Q: A lone histidine sits among the alanines and glutamines of a helical site on a bacterial TetR/AcrR family transcriptional regulator. What suits a minibinder to this surface?

The target is: MASRKEQKRMTREAILDAALEEFEEVGFEDATLRSIAGRADISAGSIIHHFGDKRQLLHAALFADLEETMAAALEAPGEGPLVEQLMQLTRVVFGYYRRRPDLSRTLLKESLFAEPPWAQRFAGQVAQIHAKIAQLAQGAIERGELRADTDIALLGMSYFSFFYFALISWVQGAYEHPVALVERQLIQHLDGLRP

The starting binder is: GKLNKLLVKLMPDPPPQYQEQFEDLMEKAEDLEDDLDDDDDDDDDDDDDDIDEVIEQAQELAQKLIEDGVGMAPMFVIFYLIAILKSRRSR

A model of the two together, with the target as the first chain:
């Protein structure tokens, strides 16, 4: 039998999954705590107890879903040139947004501009990806693909500049092929860092 | 070793309120790196347990940094260490 702590964690996960399904299906404005509770087979009072209100539930659901996506992205890079490693990570994260096209604008806005404590929690997720990119770049230096004096932290910041420009542009309908755009930016950028 | 030199380069002066925690973690990571680079290549589960213990300590510090809103640079360094340690697990 699951411990009390494990049972509470399983209930929280069920609520978050139900929330994302409902938000994607009917949109944030039309979703209600009652409809989410019905989907999760619990009371709306239980959702209020765990999360407070619908916006807090959205942040918690988005954070949890991004944790899953980030875990996949961190594991995605295999062997090969740095550009290929970075594009494997990129495709996983863009895949997340593409699977939720009706919610993607809200998800991007809330992840970027949330208030505390969610601001710090999303910043932690970004820091994890940034550190992974730096690790991959250090490996590329060691393989002789990049100059020895490459600033690996700055390279990660440059990646995020390309990534967010492409994602924002795609969400706003200004650019159709964001993953291809990131790849072209990376190829040009990394070519300038060759030994 | 190599890892310690890179971590110091990434953040030469840890935030003062976490300095002991950073120093302890860096020392444990350095000791672990030396053991893993030993010529004895018996990569049994004990090595993974030692790595996982340091990863857990690093994760606890990262969580505290997030809760305290310390800033991106310290978080980046800790997560970089975690990424390196995970890459060193036997597999």
């Amino acid at each position: 039998m699951a411990s009390r702590k494990e049972q509470k964690r399983m209930t929280r996960e069920a609520i978050l999954d139900a929330a994302l399904e409902e938000f994607e299906e009917v949109g944030f404005e039309d979703a209600t705590l009652r409809s989410i509770a019905g989907r999760a087979d619990i009371s709306a009072g239980s959702i209020i107890h765990h999360f407070g209100d619908k916006r807090q539930l959205l942040h918690a659901a988005l954070f949890a879903d991004l944790e899953e996506t980030m875990a996949a992205a961190l594991e995605a890079p295999g062997e090969g040139p740095l550009v290929e490693q970075l594009m494997q990570l990129t495709r996983v994260v863009f895949g997340y947004y593409r699977r939720r096209p009706d919610l993607s604008r809200t998800l991007l806005k809330e992840s970027l501009f949330a208030e505390p404590p969610w601001a710090q929690r999303f910043a932690g997720q970004v820091a994890q990806i940034h550190a992974k990119i730096a690790q991959l770049a250090q490996g590329a230096i060691e393989r002789g693909e990049l100059r020895a004096d490459t600033d690996i932290a700055l390279l990660g910041m440059s990646y995020f500049s390309f990534f967010y420009f492409a994602l924002i542009s795609w969400v706003q309908g200004a650019y159709e092929h964001p993953v291809a755009l990131v790849e072209r930016q990376l190829i040009q950028h990394l070519d300038g860092l060759r030994p | 070793g190599k890892l310690n030199k890179l971590l110091v380069k990434l953040m030469p002066d840890p935030p003062p309120q976490y300095q002991e925690q950073f120093e302890d973690l860096m020392e444990k990571a350095e000791d672990l790196e030396d053991d893993l680079d030993d010529d004895d290549d018996d990569d049994d589960d004990d090595d993974d347990d030692d790595i996982d213990e340091v990863i857990e300590q690093a994760q606890e510090l990262a969580q505290k940094l997030i809760e305290d809103g310390v800033g991106m640079a310290p978080m980046f360094v800790i997560f970089y260490l975690i990424a390196i340690l995970k890459s060193r697990r036997s597999r």

A: Every structure and binding outcome here is computed, and none comes from measurement. Each candidate is compared with the baseline, the best binder so far.

Q: Binder S87, on helix 4, only grazes target Q135. What does S87D do?

A: Predicted affinity increases, and D87 enters the baseline. The aspartate just brushes target P77 and Q135, so the contacts leave the gain unexplained.

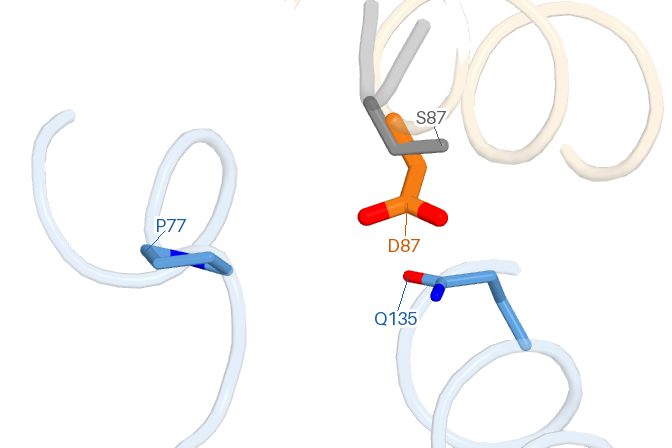
S87D near target P77 and Q135, with the old side chain gray, the new one orange and target residues blue. Here and below, any dashes link polar atoms that lie close in one sampled model; some don't hold up in repeat predictions, and the text doesn't count them.

Q: L10, on binder helix 1, lightly touches target A153. How does L10D fare?

A: Predicted affinity is lower. D10 has no stable target contact. Binder K86 gains target E75, but binder M72 and M75 lose target A123 and A127, respectively. A charge here may shift how the binder sits.

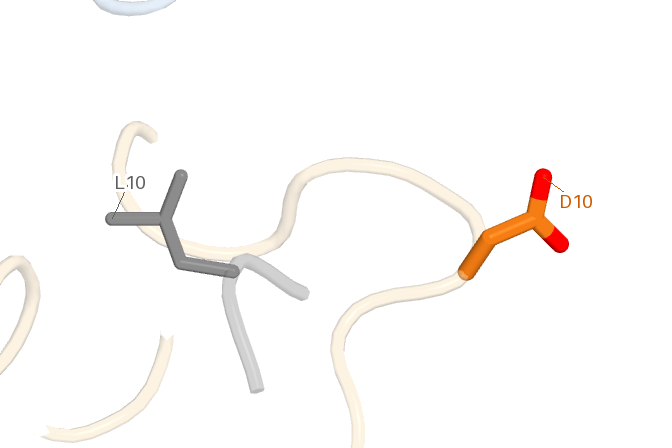
L10D, with the old binder laid onto the new pose and no target residue close enough to draw.

Q: M72, on binder helix 4, rests against target A123, V126 and A127. What about M72Y?

A: The calculation favors it, and Y72 is carried forward. The tyrosine gives up A123, keeps V126 and A127, and reaches the site's histidine, H130, with packing and a hydrogen bond. Binder M75 trades target A127 for G124. A ring that covers nonpolar surface while offering a polar tip probably suits this patch.

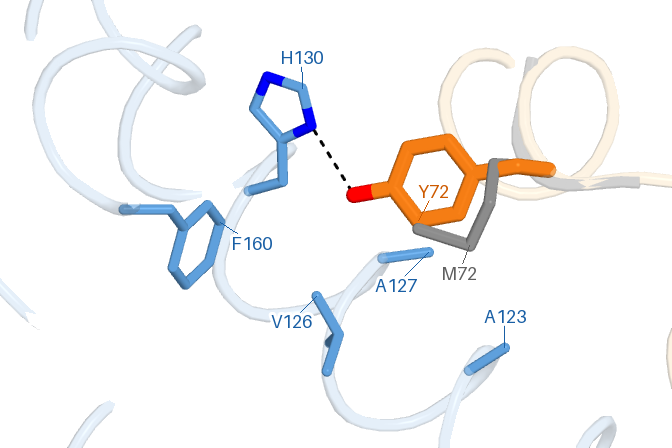
M72Y with target A123, V126, A127, H130 and F160.

Q: Binder Y80 lies against target A134, Q135 and I152. What happens with Y80A?

A: Predicted affinity decreases sharply. A80 merely skims target A131. Binder F79 gains target G124, while binder M75 loses target A123 and G124. A methyl group seems too small to cover the surface that the ring does.

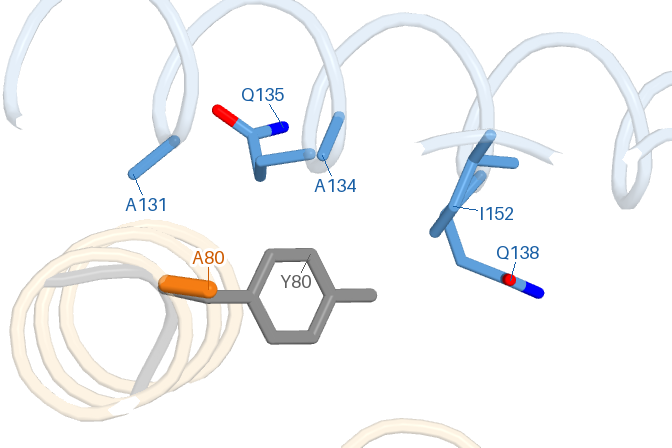
Y80A with target A131, A134, Q135, Q138 and I152.

Q: Binder Y72 contacts target V126 and A127 and hydrogen-bonds to H130. And Y72L?

A: It is strongly disfavored by the calculation. L72 reaches only target A123. Binder M75 moves from target A123 and G124 to A127, and binder L6 meets target I152. Neither leucine nor methionine engages H130, which suggests that hydrophobicity alone falls short of tyrosine's reach and hydrogen bonding.

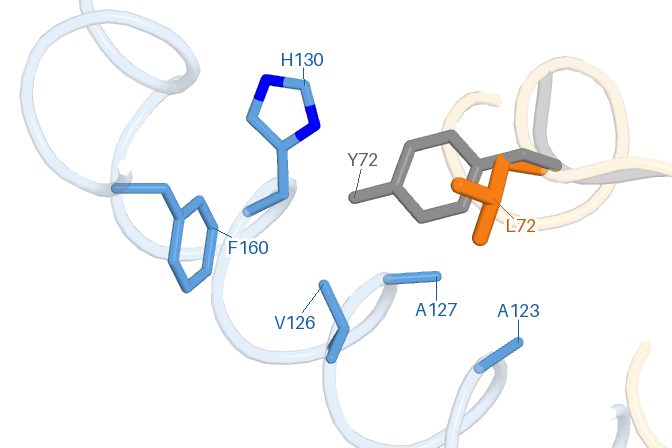
Y72L with target A123, V126, A127, H130 and F160.

Q: The next candidate pairs Y80F with A83E. Binder Y80 covers target A134, Q135 and I152, and binder A83 touches Q135. What is the result?

A: Predicted affinity is higher, and both substitutions join the baseline. F80 keeps all three partners, so the hydroxyl looks dispensable. E83 keeps Q135 and adds packing and a salt bridge with target K132. That charge pairing is a plausible benefit, but neither substitution is tried alone.

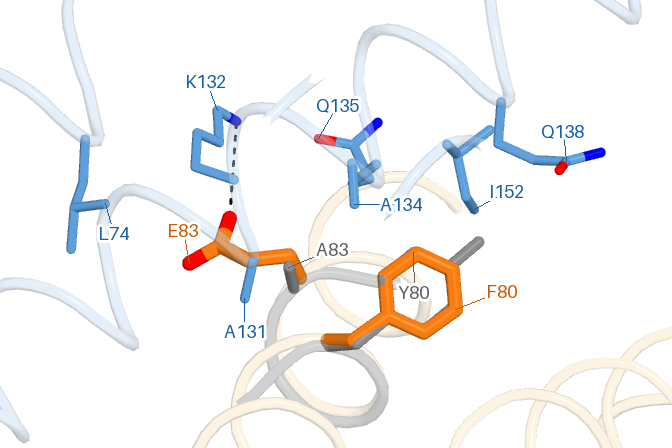
Y80F and A83E with target L74, A131, K132, A134, Q135, Q138 and I152.

Q: Binder I84 also leans on target Q135. How does I84R compare?

A: Predicted affinity decreases, so I84 stays. R84 still meets Q135, and the contacts show no clear cause. A compact, branched side chain may fit there better than a long, flexible, charged one.

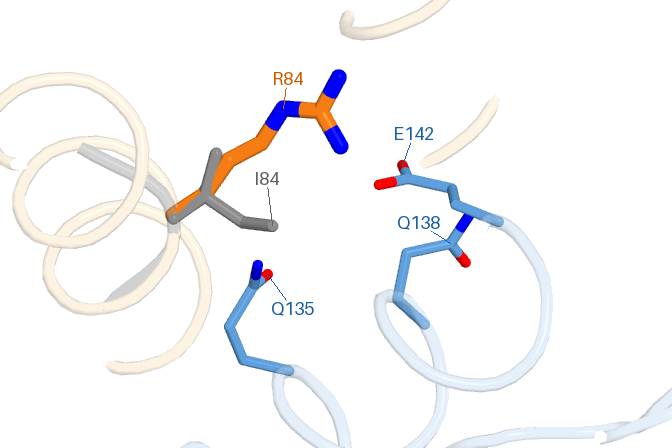
I84R with target Q135, Q138 and E142.

Q: Binder F79 sits against target A127 and Q128. What does F79Y do?

A: Predicted affinity is about the same, and the baseline keeps F79. Tyrosine has the same partners, so its hydroxyl appears to add little.

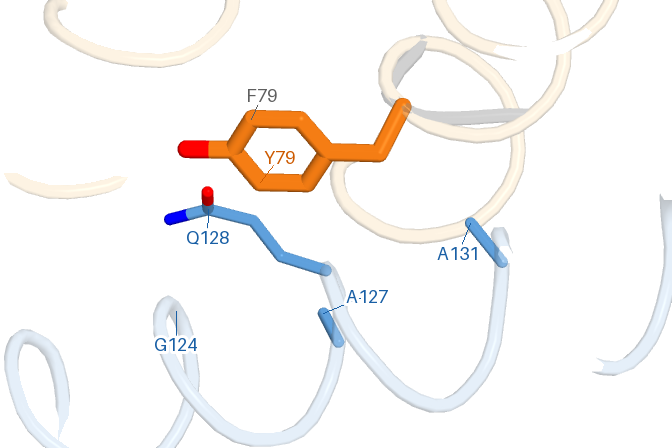
F79Y with target G124, A127, Q128 and A131.

Q: What about I84R with D87S? Binder I84 presses on target Q135, which binder D87 only brushes.

A: The calculation disfavors the pair. R84 keeps Q135 and forms a salt bridge with target E142, while S87 grazes Q135. Both changes fit the earlier preferences for isoleucine and aspartate, so either could contribute.

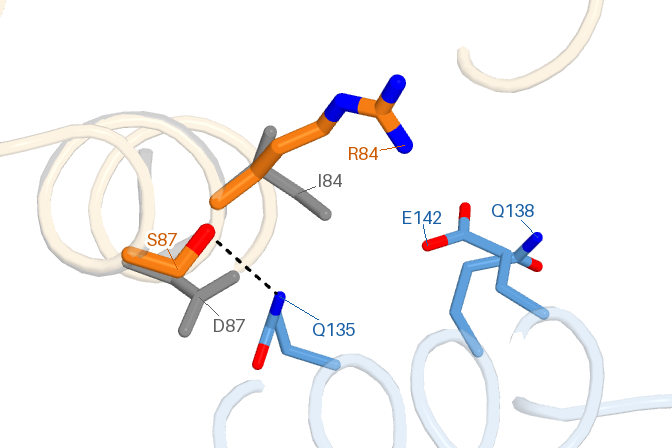
I84R and D87S with target Q135, Q138 and E142.

Q: Binder N4, on helix 1, has no lasting target contact, while binder F79 meets target A127 and Q128. How do N4Q and F79Y fare together?

A: Predicted affinity is essentially unchanged, and neither is kept. Q4 also lacks a stable contact, and Y79 retains both partners, as it does alone.

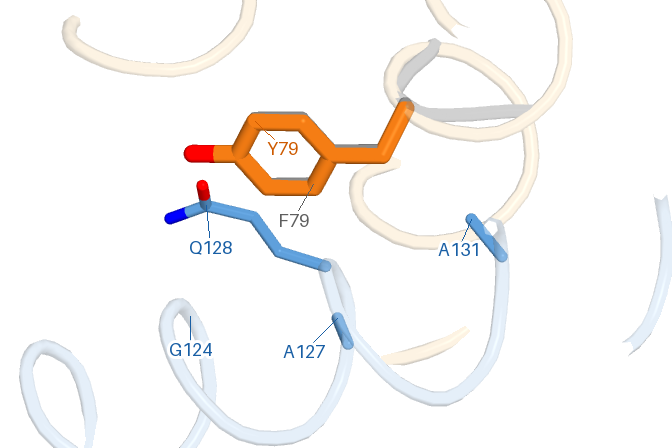
F79Y with target G124, A127, Q128 and A131.

Q: Binder I84 contacts target Q135, and binder R88 has no regular target partner. What comes of I84R with R88K?

A: This candidate has lower predicted affinity. R84 again touches Q135 and pairs with target E142, while K88 finds no partner. The result resembles I84R alone, so the salt bridge apparently fails to make up for replacing isoleucine.

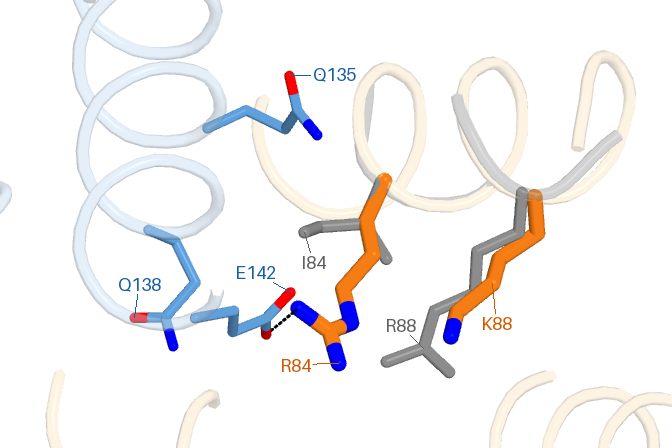
I84R and R88K with target Q135, Q138 and E142.

Q: Binder E83 lies along target Q135 and K132, forming a salt bridge with the lysine. What about E83K?

A: Predicted affinity decreases. K83 contacts target A131, K132 and Q135 and has a backbone hydrogen bond with Q135, but the salt bridge is gone, and binder I84 loses Q135. Placing a positive charge beside K132 likely costs more than the new contacts return.

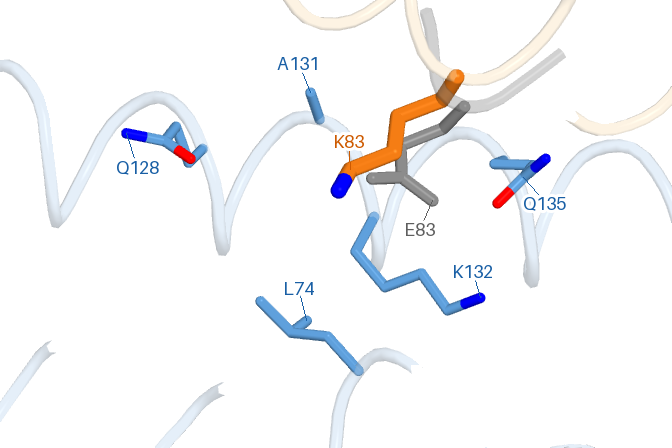
E83K with target L74, Q128, A131, K132 and Q135.

Q: Binder F76 spans target H130, A131, A134 and A153, and binder F79 covers target A127 and Q128. What happens with F76I and F79P?

A: Predicted affinity is far lower. The calculation finds no reliable pose, so new contacts cannot be described. Two rings are lost, and proline, lacking a backbone amide hydrogen, may disrupt helix 4. The two substitutions' effects cannot be separated.

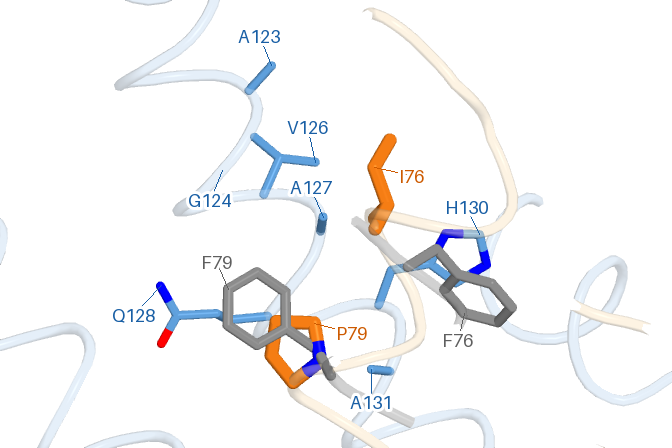
F76I and F79P laid onto the earlier design's pose, with target A123, G124, V126, A127, Q128, H130 and A131.

Q: Binder M75 rests on target A123 and G124, and binder I84 on target Q135. How do M75L and I84R do?

A: They are disfavored by the calculation. L75 only skims target G124 and A127, R84 has just slight contact with Q135, and binder E83 gains target A131. Looser packing may matter, but I84R is disfavored alone, so leucine's share is unclear.

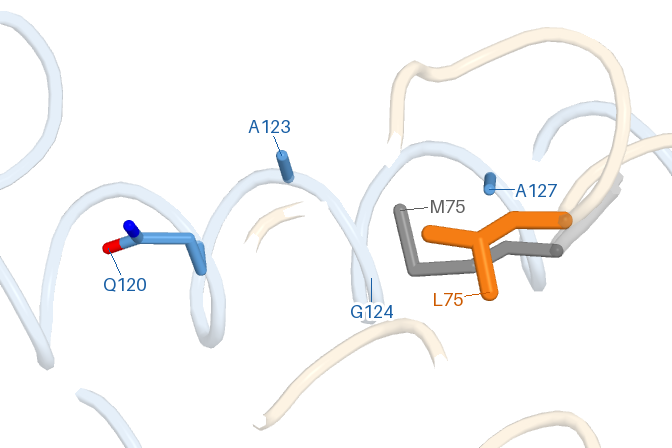
M75L with target Q120, A123, G124 and A127.

Q: Binder R88 makes no persistent target contact. What does R88K do by itself?

A: Predicted affinity holds roughly level, and R88 stays. Lysine preserves the charge and likewise has no stable target contact.

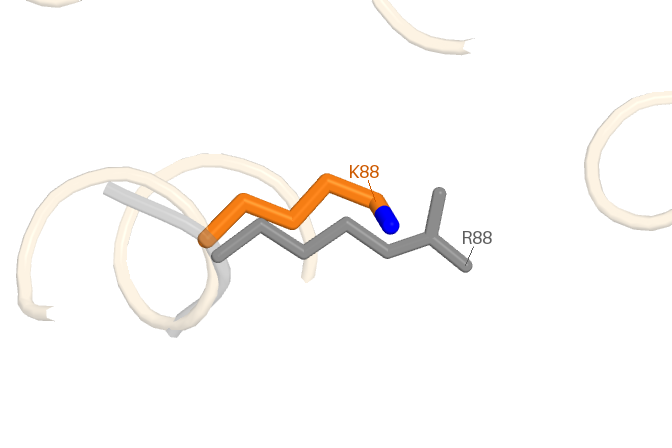
R88K, with no target residue close enough to draw.

Q: Which design is best overall?

A: The one carrying M72Y, Y80F, A83E and S87D, whose predicted affinity is far higher than the starting binder's.

Its sequence is: GKLNKLLVKLMPDPPPQYQEQFEDLMEKAEDLEDDLDDDDDDDDDDDDDDIDEVIEQAQELAQKLIEDGVGYAPMFVIFFLIEILKDRRSR

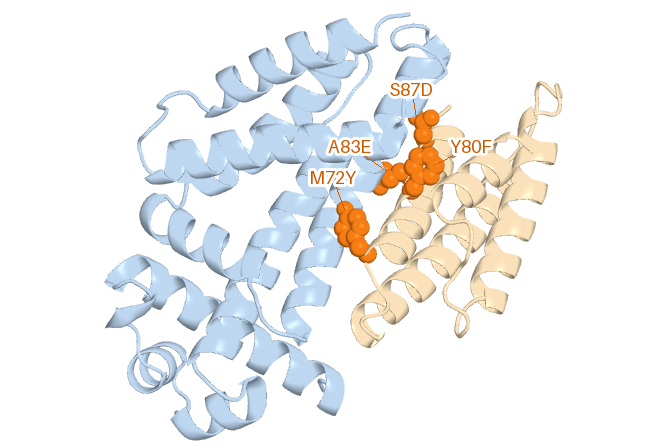
The final complex, with the target pale blue, the binder pale orange and side chains that differ from the start as orange spheres.

Q: What does this target want from a binder?

A: The predictions favor an interface carried by helix 4, with rings laid over the target's alanine-rich surface. They favor tyrosine at binder position 72 to hydrogen-bond with target H130, an aromatic ring at 80 against target A134, Q135 and I152, and glutamate at 83 beside target K132. Position 79 accepts phenylalanine or tyrosine. Isoleucine is favored over arginine at 84, and aspartate over serine at 87, for less clear reasons.

Binder F76 and M75 pack against the target too, though neither is changed alone. Binder I66 on target R121 and G124, binder L6 on target Q138, and a salt bridge from binder R91 to target E142 complete the modelled interface.

The predictions argue against aspartate at binder position 10, leucine at 72, alanine at 80, lysine at 83, arginine at 84 even when it forms a salt bridge, and F76I combined with F79P.